Side-chain replacements in an antibody Fv modelled against a Bosea protein

The target was an RNA polymerase alpha subunit C-terminal domain-containing protein from Bosea: MPHRLPRVARNVLLHGRYAHVGGRSLKQRGQKLSEIAAAYSLGELLEEPGIGLTRAREIEAWLNLQGLGLRPAVPIAMTASAPANLGG

The starting Fv was: VH: EVQLVESGGGLVQPGGSLRLSCAASGFTFSYYPMNWVRQAPGKGLEWVSYIFRSGGVAYYADSVKGRFTISRDNAKNSLYLQMNSLRAEDTAVYYCARLNSGGTDGGDWIGFDYWGQGTLVTVSS VL: DIVMTQSPLSLPVTPGEPASISCRSSQSVEDSFGDNYLDWYLQKPGQSPQLLIYLASRRYSGVPDRFSGSGSGTDFTLKISRVEAEDVGVYYCMQRLDDYTFGQGTRLEIK

Predicted structure:
């Protein structure tokens, strides 16, 4: 496990979907990379350009070393999420 | 080929309003934060505003905050700057600029790699 | 705000000779990962700015290798090893660690 995020992962977090969680400036975001990363679910990370499953799992592992984790998500397709029409 | 084309500049009186547009082509517009940068005649470059790729978050230089609004329409590949309460010191050529933050491949945060030709805004009575 | 100060403001150069432009920031533009968020741009007469150097020392695609950048923290230098007529224009440094701030520009001229 790297002590720091790979450059590609860091750069995606600094400009991606949740970059604003770290603040307005690049300096502020760089100081809050763990908060930015923790705002993502795994699925959301995979939507970022340059982030495949390997990179996403590296980010997750990096968070885990700090006692943190990605935001959990339950795919709707994997749950019986349409119960209103299940009546007989 | 990457292209950025500004329009909407012109002559306006102090206190007036003007809306600038920037048409983008040759790249996936929604992958890049966009910026406005201005240059007063005979003067240097001054950053004006930044907007996130999604359009949901924007930042402004103090000199324009509260008067200018940056926005984007990713479906139309277009960036906008609404300028209200214009002042003489807002007279400048306004450039739209792409911030290459490595969004297409997660690489280096390269900076302002493409600029439009600029559109002149003159605020005069 | 991080203030960027360039020197000299005017730089007459004989073609074929080297040129050097200094850029100093009021605060460090280096992040905790060691990257210096300092770019150099050239604005040729009548044209829009174009990127030359990013992250203090990285040459942008298509930029001739006679251009090089160096420095870290608060002190940065752009060097042109052999000035050509096409290099005439105004050179700007810009920091992007804390918002975006340009230096005042250095006008390079052929004498």
């Amino acid at each position: 496990m790297p002590h720091r995020l790979p450059r590609v992962a860091r750069n995606v977090l600094l400009h991606g979907r949740y970059a604003h969680v770290g603040g307005r400036s690049l300096k502020q975001r760089g100081q809050k990379l763990s908060e930015i990363a923790a705002a993502y679910s795994l699925g959301e990370l995979l939507e970022e350009p340059g982030i495949g499953l390997t990179r996403a799992r590296e980010i997750e592992a990096w968070l885990n070393l700090q006692g943190l984790g990605l935001r959990p998500a339950v795919p709707i397709a994997m749950t019986a999420s349409a119960p209103a029409n299940l009546g007989g | 080929e990457v292209q950025l084309v500004e329009s909407g500049g012109g002559l306006v009186q102090p206190g007036g309003s003007l809306r600038l547009s920037c048409a983008a082509s040759g790249f996936t517009f929604s992958y890049y934060p966009m910026n406005w940068v201005r240059q007063a005649p005979g003067k240097g470059l001054e950053w004006v505003s930044y907007i996130f790729r999604s359009g949901g978050v924007a930042y402004y230089a103090d000199s324009v905050k509260g008067r200018f609004t940056i926005s984007r329409d990713n479906a139309k590949n277009s960036l906008y700057l609404q300028m209200n309460s214009l002042r003489a010191e807002d007279t400048a050529v306004y450039y739209c600029a792409r911030l290459n933050s490595g969004g297409t491949d997660g690489g280096d945060w390269i900076g302002f790699d493409y600029w439009g030709q600029g559109t002149l805004v003159t605020v005069s009575s | 705000d991080i203030v960027m100060t360039q020197s000299p403001l005017s730089l007459p150069v004989t073609p074929g000779e080297p040129a050097s432009i200094s850029c100093r920031s009021s605060q460090s533009v280096e992040d905790s990962f060691g990257d210096n968020y300092l770019d150099w741009y050239l604005q040729k007469p009548g044209q829009s700015p174009q990127l030359l150097i990013y992250l203090a020392s990285r040459r942008y695609s298509g930029v001739p290798d006679r251009f090089s950048g160096s420095g870290s923290g608060t002190d940065f230098t752009l060097k042109i090893s052999r000035v050509e007529a096409e290099d005439v224009g105004v050179y700007y440094c810009m920091q992007r660690l804390d918002d975006y701030t340009f230096g005042q520009g250095t006008r390079l001229e052929i004498k």

The site combined an arginine-rich stretch (Arg4, Arg7, Arg10), a helical surface around Asn11 and His15, a segment from Ala19 to Lys27, and a loop bearing Glu48 and Pro49. Numbering is sequential along each chain; binder residues are marked VH or VL, and unmarked residues are the target's. All structures and binding effects described here were computed, not measured. Each variant was built on and compared with the incumbent, the best design up to that point.

VL Phe33Tyr altered a CDR-L1 ring that packed against Arg4, Arg10 and Leu33. The variant was predicted to bind better than the starting design and became the incumbent. The tyrosine packed against Arg4, Arg7 and Arg10, hydrogen-bonded to the Leu5 backbone and used its own backbone to bond to Arg7. The added hydroxyl probably anchored a ring already suited to lying against arginines.

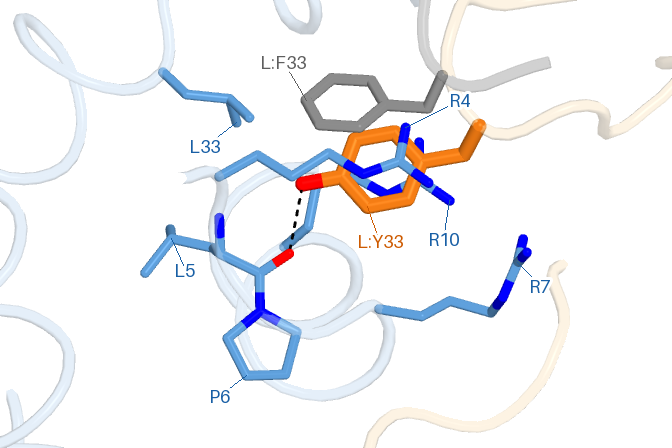
VL Phe33Tyr beside target Arg4, Leu5, Arg7 and Arg10, with the old side chain gray, the new one orange and the target blue. Here and below, any dashes link polar atoms that lie close in one sampled model; the text counts only contacts that most of the models share.

VH Tyr50Ala and VL Tyr33Leu/Leu97Met were combined next. VH Tyr50 had grazed Arg29, VL Tyr33 had rested on the arginine-rich stretch, and VL Leu97 had packed and made backbone hydrogen bonds with Leu26 and Lys27. The set likely made the Fv a far looser binder. It could not be placed reliably on the target, and no single replacement could be blamed.

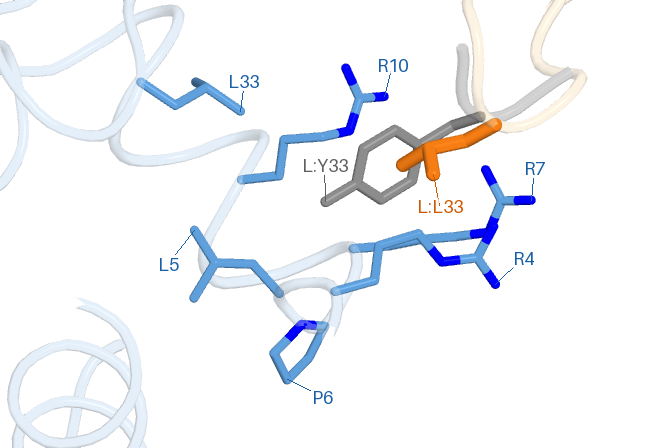
VL Tyr33Leu with target Arg4, Leu5, Arg7 and Arg10.

VH Tyr31Leu/Gly55Asp/Gly106Gln involved two residues without stable contacts in the incumbent and VH Gly106, which brushed Val8, Asn11 and Val12. Here predicted binding held steady. VH Leu31 packed on Pro49, VH Asp55 found no partner and VH Gln106 remained peripheral. VH Arg53 gained packing on Gly16 while VH Thr104 lost a backbone bond to Gly50, so small changes may have cancelled.

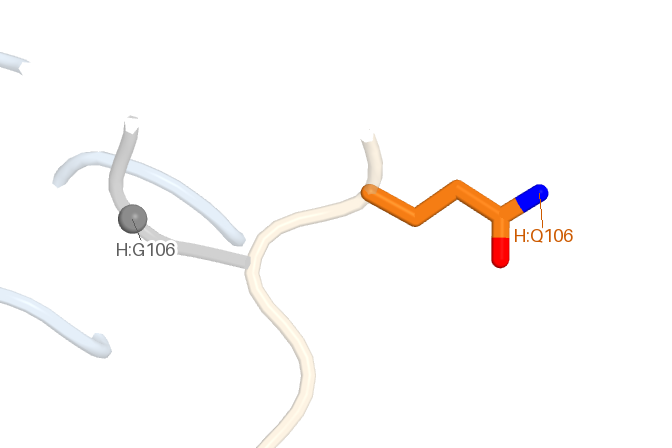
VH Gly106Gln, with the old binder laid onto the new pose and no target residue near enough to draw.

VH Asp105Glu, at a residue lightly touching Val8, Gly50 and Arg55, was paired with VL Tyr33Leu, at the ring bonded to Leu5. The pair was predicted to be detrimental to binding. VH Glu105 made no lasting contact. VL Leu33 still packed on Arg4 and Arg10 but lost Leu5 and Arg7, and backbone bonds from VL Ser32 to Arg4 and VH Thr104 to Gly50 disappeared. Loss of the tyrosine was a plausible cause, though it was not isolated.

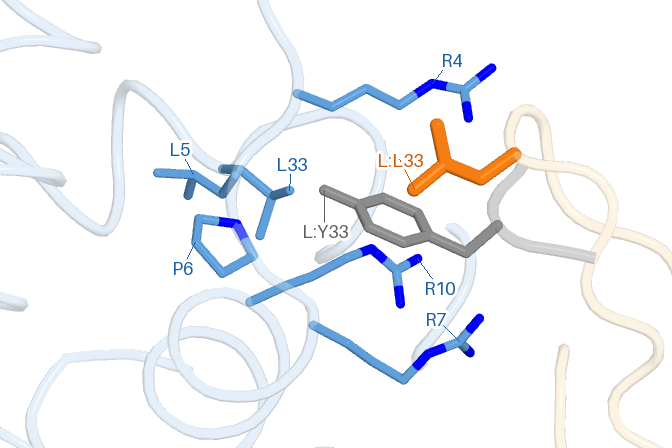
VL Tyr33Leu among target Arg4, Leu5, Arg7 and Arg10.

VH Tyr31Ser/Trp109Asp replaced a tyrosine with no stable contact and a CDR-H3 tryptophan packed on His15 and Leu26. The model indicated a better binder, and both replacements were carried forward. VH Asp109 packed on and hydrogen-bonded to His15, whereas VH Ser31 stayed unengaged and the VH Thr104 bond to Gly50 was lost. A carboxylate may suit the histidine and its basic surroundings better than an indole, although the two replacements were not separated.

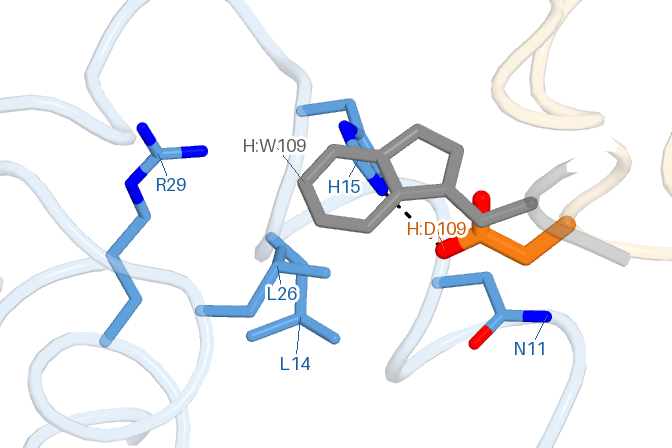
VH Trp109Asp with target Asn11, His15, Leu26 and Arg29.

VL Leu97Trp enlarged the CDR-L3 residue lying against Leu26 and Lys27. It likely left the Fv neither tighter nor looser, and was not retained. Tryptophan kept the same packing and backbone hydrogen bonds, suggesting that the main chain mattered more here than added bulk.

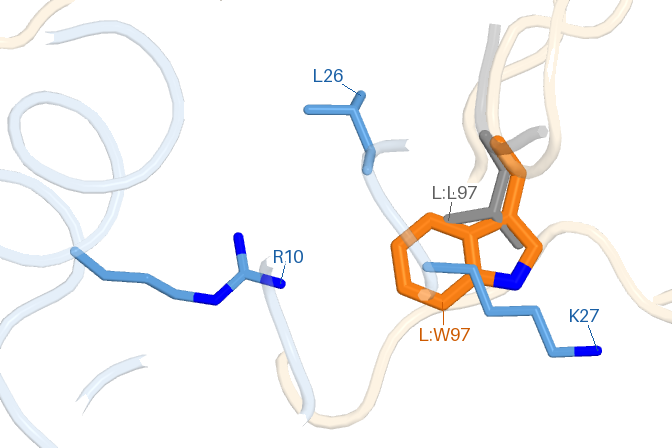
VL Leu97Trp next to target Leu26 and Lys27.

VH Arg53Lys changed a CDR-H2 residue that packed on Gly16 and formed a salt bridge with Glu48. Computed binding was unchanged. Lysine reproduced both interactions, as might be expected of another long cationic side chain.

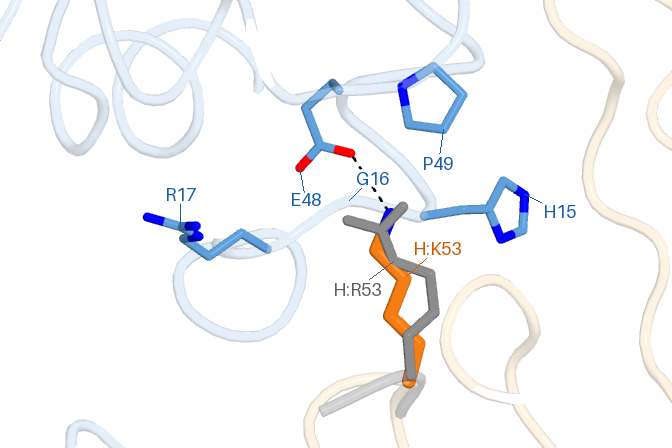
VH Arg53Lys near target Gly16, Glu48 and Pro49.

VH Tyr59Phe and VL Asp99Arg both concerned Arg24, which the tyrosine packed against and the aspartate held in a salt bridge. Together they were predicted to harm binding. VH Phe59 kept its packing, but VL Arg99 only skimmed Ser25. The VH Tyr60 backbone bond to Arg24 and VL Leu97 packing on Leu26 were also lost. Placing a positive charge near Arg24, or removing the hydroxyl, may have unsettled this region.

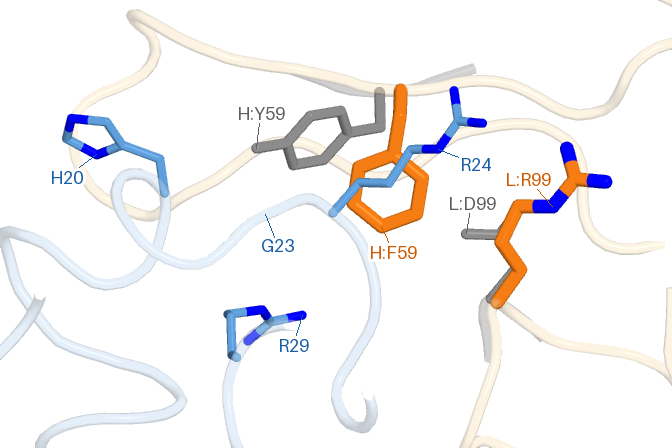
VH Tyr59Phe and VL Asp99Arg with target His20, Gly23, Arg24 and Arg29.

VH Tyr59Asp/Gly103Met replaced the same ring on Arg24 and a glycine that just reached Pro49. The result was likely a poorer binder than the incumbent. VH Met103 gained packing on Val12, His15 and Gly16, and VH Asp59 still touched Arg24, but that arginine lost its bonds to VH Tyr60 and VL Asp99. The tyrosine may have helped position Arg24, although an effect of the methionine could not be excluded.

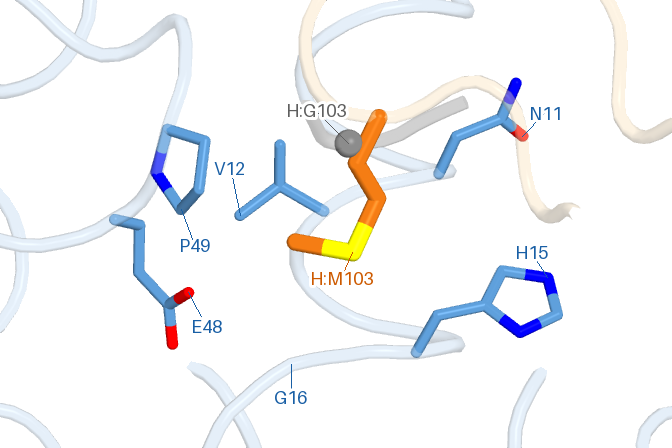
VH Gly103Met with target Val12, His15, Gly16 and Pro49.

VH Gly106Ser and VL Tyr33Lys altered a glycine in slight contact with Val8 and the tyrosine spanning Arg4, Arg7 and Arg10. They were predicted to make the Fv a much looser binder. VH Ser106 had no stable contact, and VL Lys33 retained only Arg10. VL Ser32 lost its bond to Arg4, and VL Arg58 lay close to the like-charged Arg7. Exchanging an aromatic ring for a cation among arginines was the likeliest explanation.

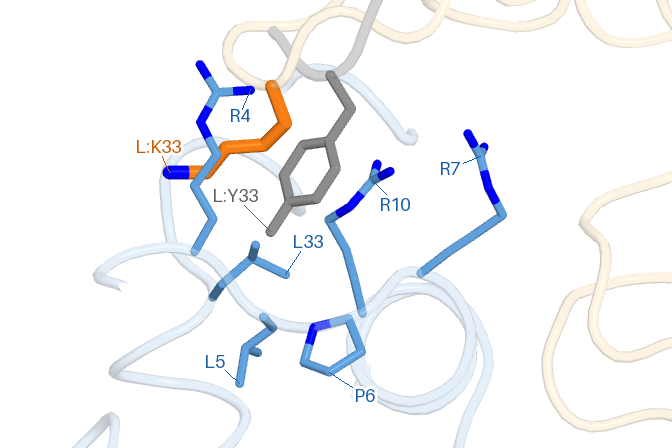
VL Tyr33Lys with target Arg4, Leu5, Arg7 and Arg10.

VH Ser101Ala/Gly102Leu was combined with VL Leu97Tyr. The serine had packed on His15, the glycine had lacked a stable contact, and the leucine had engaged Leu26 and Lys27. Here predicted binding rose, and the variant became the incumbent. VH Ala101 and VL Tyr97 preserved the earlier contacts, while VH Leu102 added packing on Asn11, Val12, His15 and Pro49, and the VH Gly106 backbone bonded to Asn11. Covering this partly nonpolar patch plausibly helped, but the three contributions were not resolved.

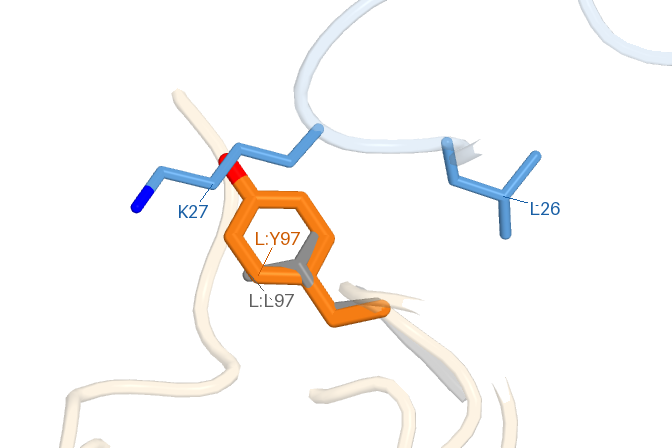
VL Leu97Tyr beside target Leu26 and Lys27.

VH Arg53Gly and VL Asp99Ser replaced the residues forming salt bridges with Glu48 and Arg24, respectively. The pair was predicted to be neutral for binding. Both bridges disappeared, but VL Asp98 gained a hydrogen bond to Ser25 and packing on Lys27. Either these contacts compensated, or the bridges contributed little, as is common for solvent-exposed ion pairs.

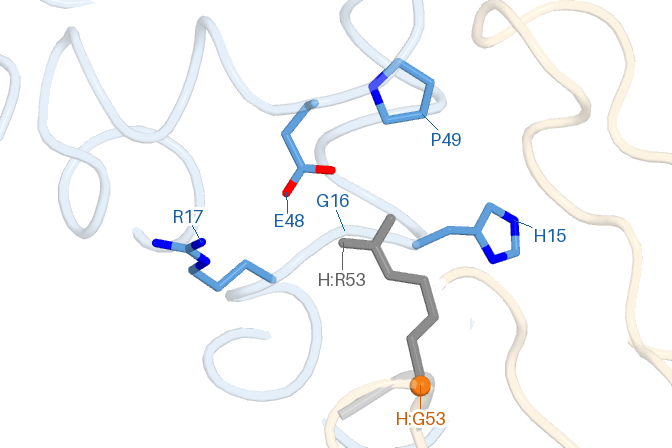
VH Arg53Gly near target Gly16, Glu48 and Pro49.

VH Val57Ile and VL Asp99Glu enlarged the residues packed on His20 and paired with Arg24. The modelled variant was on par with the incumbent. VH Ile57 stayed on His20, VL Glu99 kept the salt bridge and added packing on Arg24, and VL Asp98 touched Lys27. Both conservative replacements appeared to be accommodated without benefit.

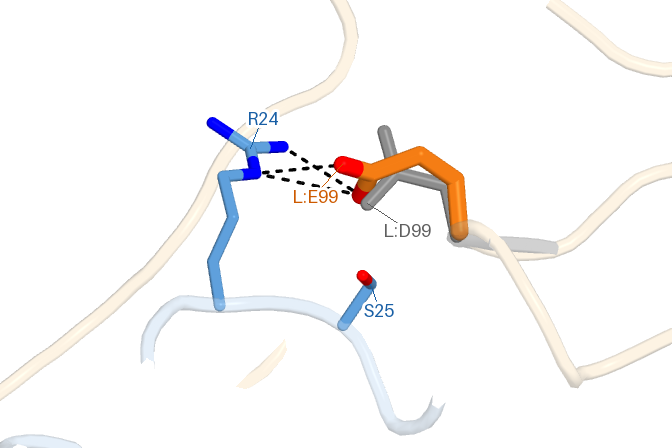
VL Asp99Glu with target Arg24 and Ser25.

VH Phe52Val and VL Tyr33Arg/Tyr37Arg replaced rings that packed, respectively, on Ala19 and His20, on the arginine-rich stretch, and on Leu26. They likely made the Fv a far looser binder. No dependable arrangement of the complex emerged. Lost aromatic packing and added positive charge against a basic surface could both have contributed.

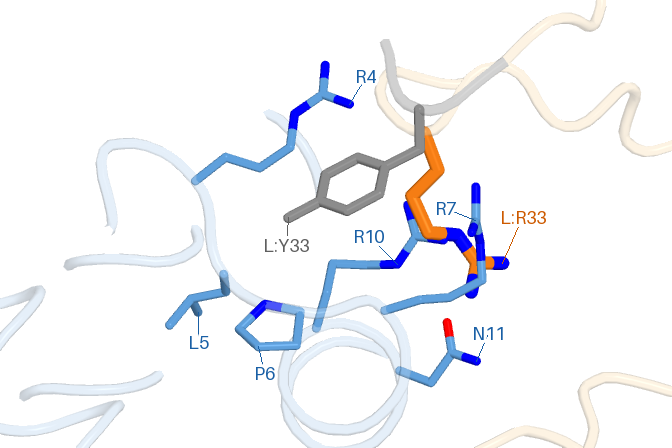
VL Tyr33Arg, with the variant laid onto the earlier design's pose, near target Arg4, Arg7, Arg10 and Asn11.

VH Arg53Gly, at the partner of Glu48, was next paired with VL Asp35Thr, at a residue forming salt bridges with Arg7 and Arg10. Predicted binding stayed level. VH Gly53 made no stable contact, VL Thr35 hydrogen-bonded to Arg10, and the VH Ala101 backbone bonded to Asn11. However, VL Tyr33 lost its Leu5 contacts and its packing on Arg7, and VL Arg58 approached Arg7. The contacts did not readily explain why these losses were tolerated.

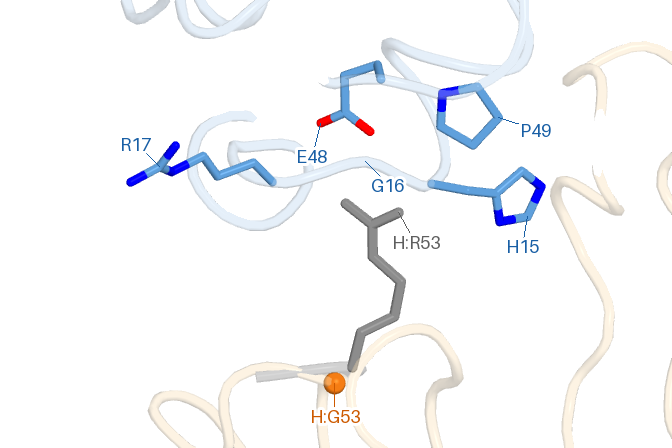
VH Arg53Gly with target His15, Gly16, Glu48 and Pro49.

VH Gly107Ala added a methyl group to a CDR-H3 residue that brushed Arg7, Val8 and Asn11. The replacement was predicted to be neutral for binding. Alanine touched Val8 and Asn11 only lightly, probably burying too little surface to matter.

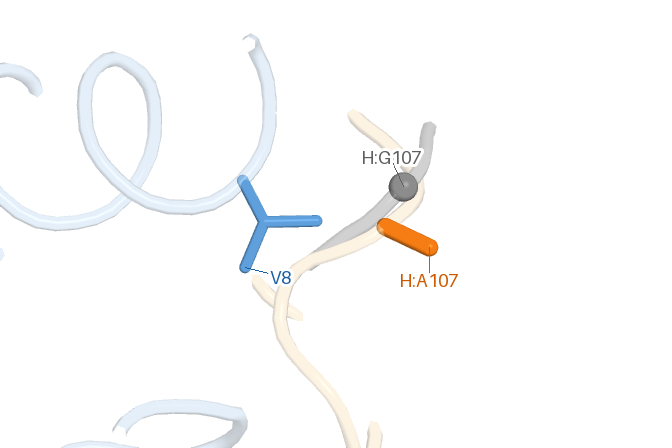
VH Gly107Ala near target Val8.

The best design overall carried VH Tyr31Ser/Ser101Ala/Gly102Leu/Trp109Asp and VL Phe33Tyr/Leu97Tyr. It was predicted to bind far better than the starting Fv, with a confidently modelled interface.

Its sequence was: VH: EVQLVESGGGLVQPGGSLRLSCAASGFTFSSYPMNWVRQAPGKGLEWVSYIFRSGGVAYYADSVKGRFTISRDNAKNSLYLQMNSLRAEDTAVYYCARLNALGTDGGDDIGFDYWGQGTLVTVSS VL: DIVMTQSPLSLPVTPGEPASISCRSSQSVEDSYGDNYLDWYLQKPGQSPQLLIYLASRRYSGVPDRFSGSGSGTDFTLKISRVEAEDVGVYYCMQRYDDYTFGQGTRLEIK

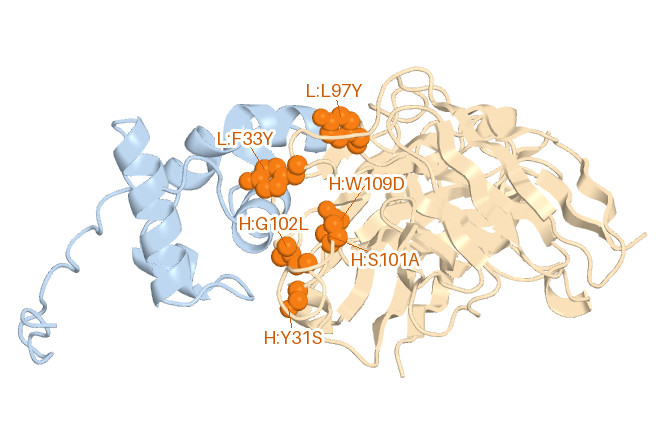
The whole final complex, with the target pale blue, the binder pale orange and side chains differing from the start as orange spheres.

The predictions favored tyrosine at VL 33, set against Arg4, Arg7 and Arg10 with acidic VL Asp31 and VL Asp35 nearby. This was the only gain traced to a single replacement. Around His15 they favored a hydrogen-bonding carboxylate at VH 109, a small residue at VH 101 and a hydrophobic side chain at VH 102 reaching Val12 and Pro49, although each arrived alongside other changes. The remaining interface rested on VH Phe52 and VH Val57 at His20, VH Tyr59 at Arg24, VL Tyr37 at Leu26, and the backbone of VL 97, where leucine, tryptophan and tyrosine all maintained contact with Leu26 and Lys27. The salt bridges from VH 53, VL 35 and VL 99 appeared replaceable. The predictions argued against new positive charges facing the target's arginines and against giving up the tyrosines at VL 33 and VH 59, with the caveat that these changes were only examined in combinations.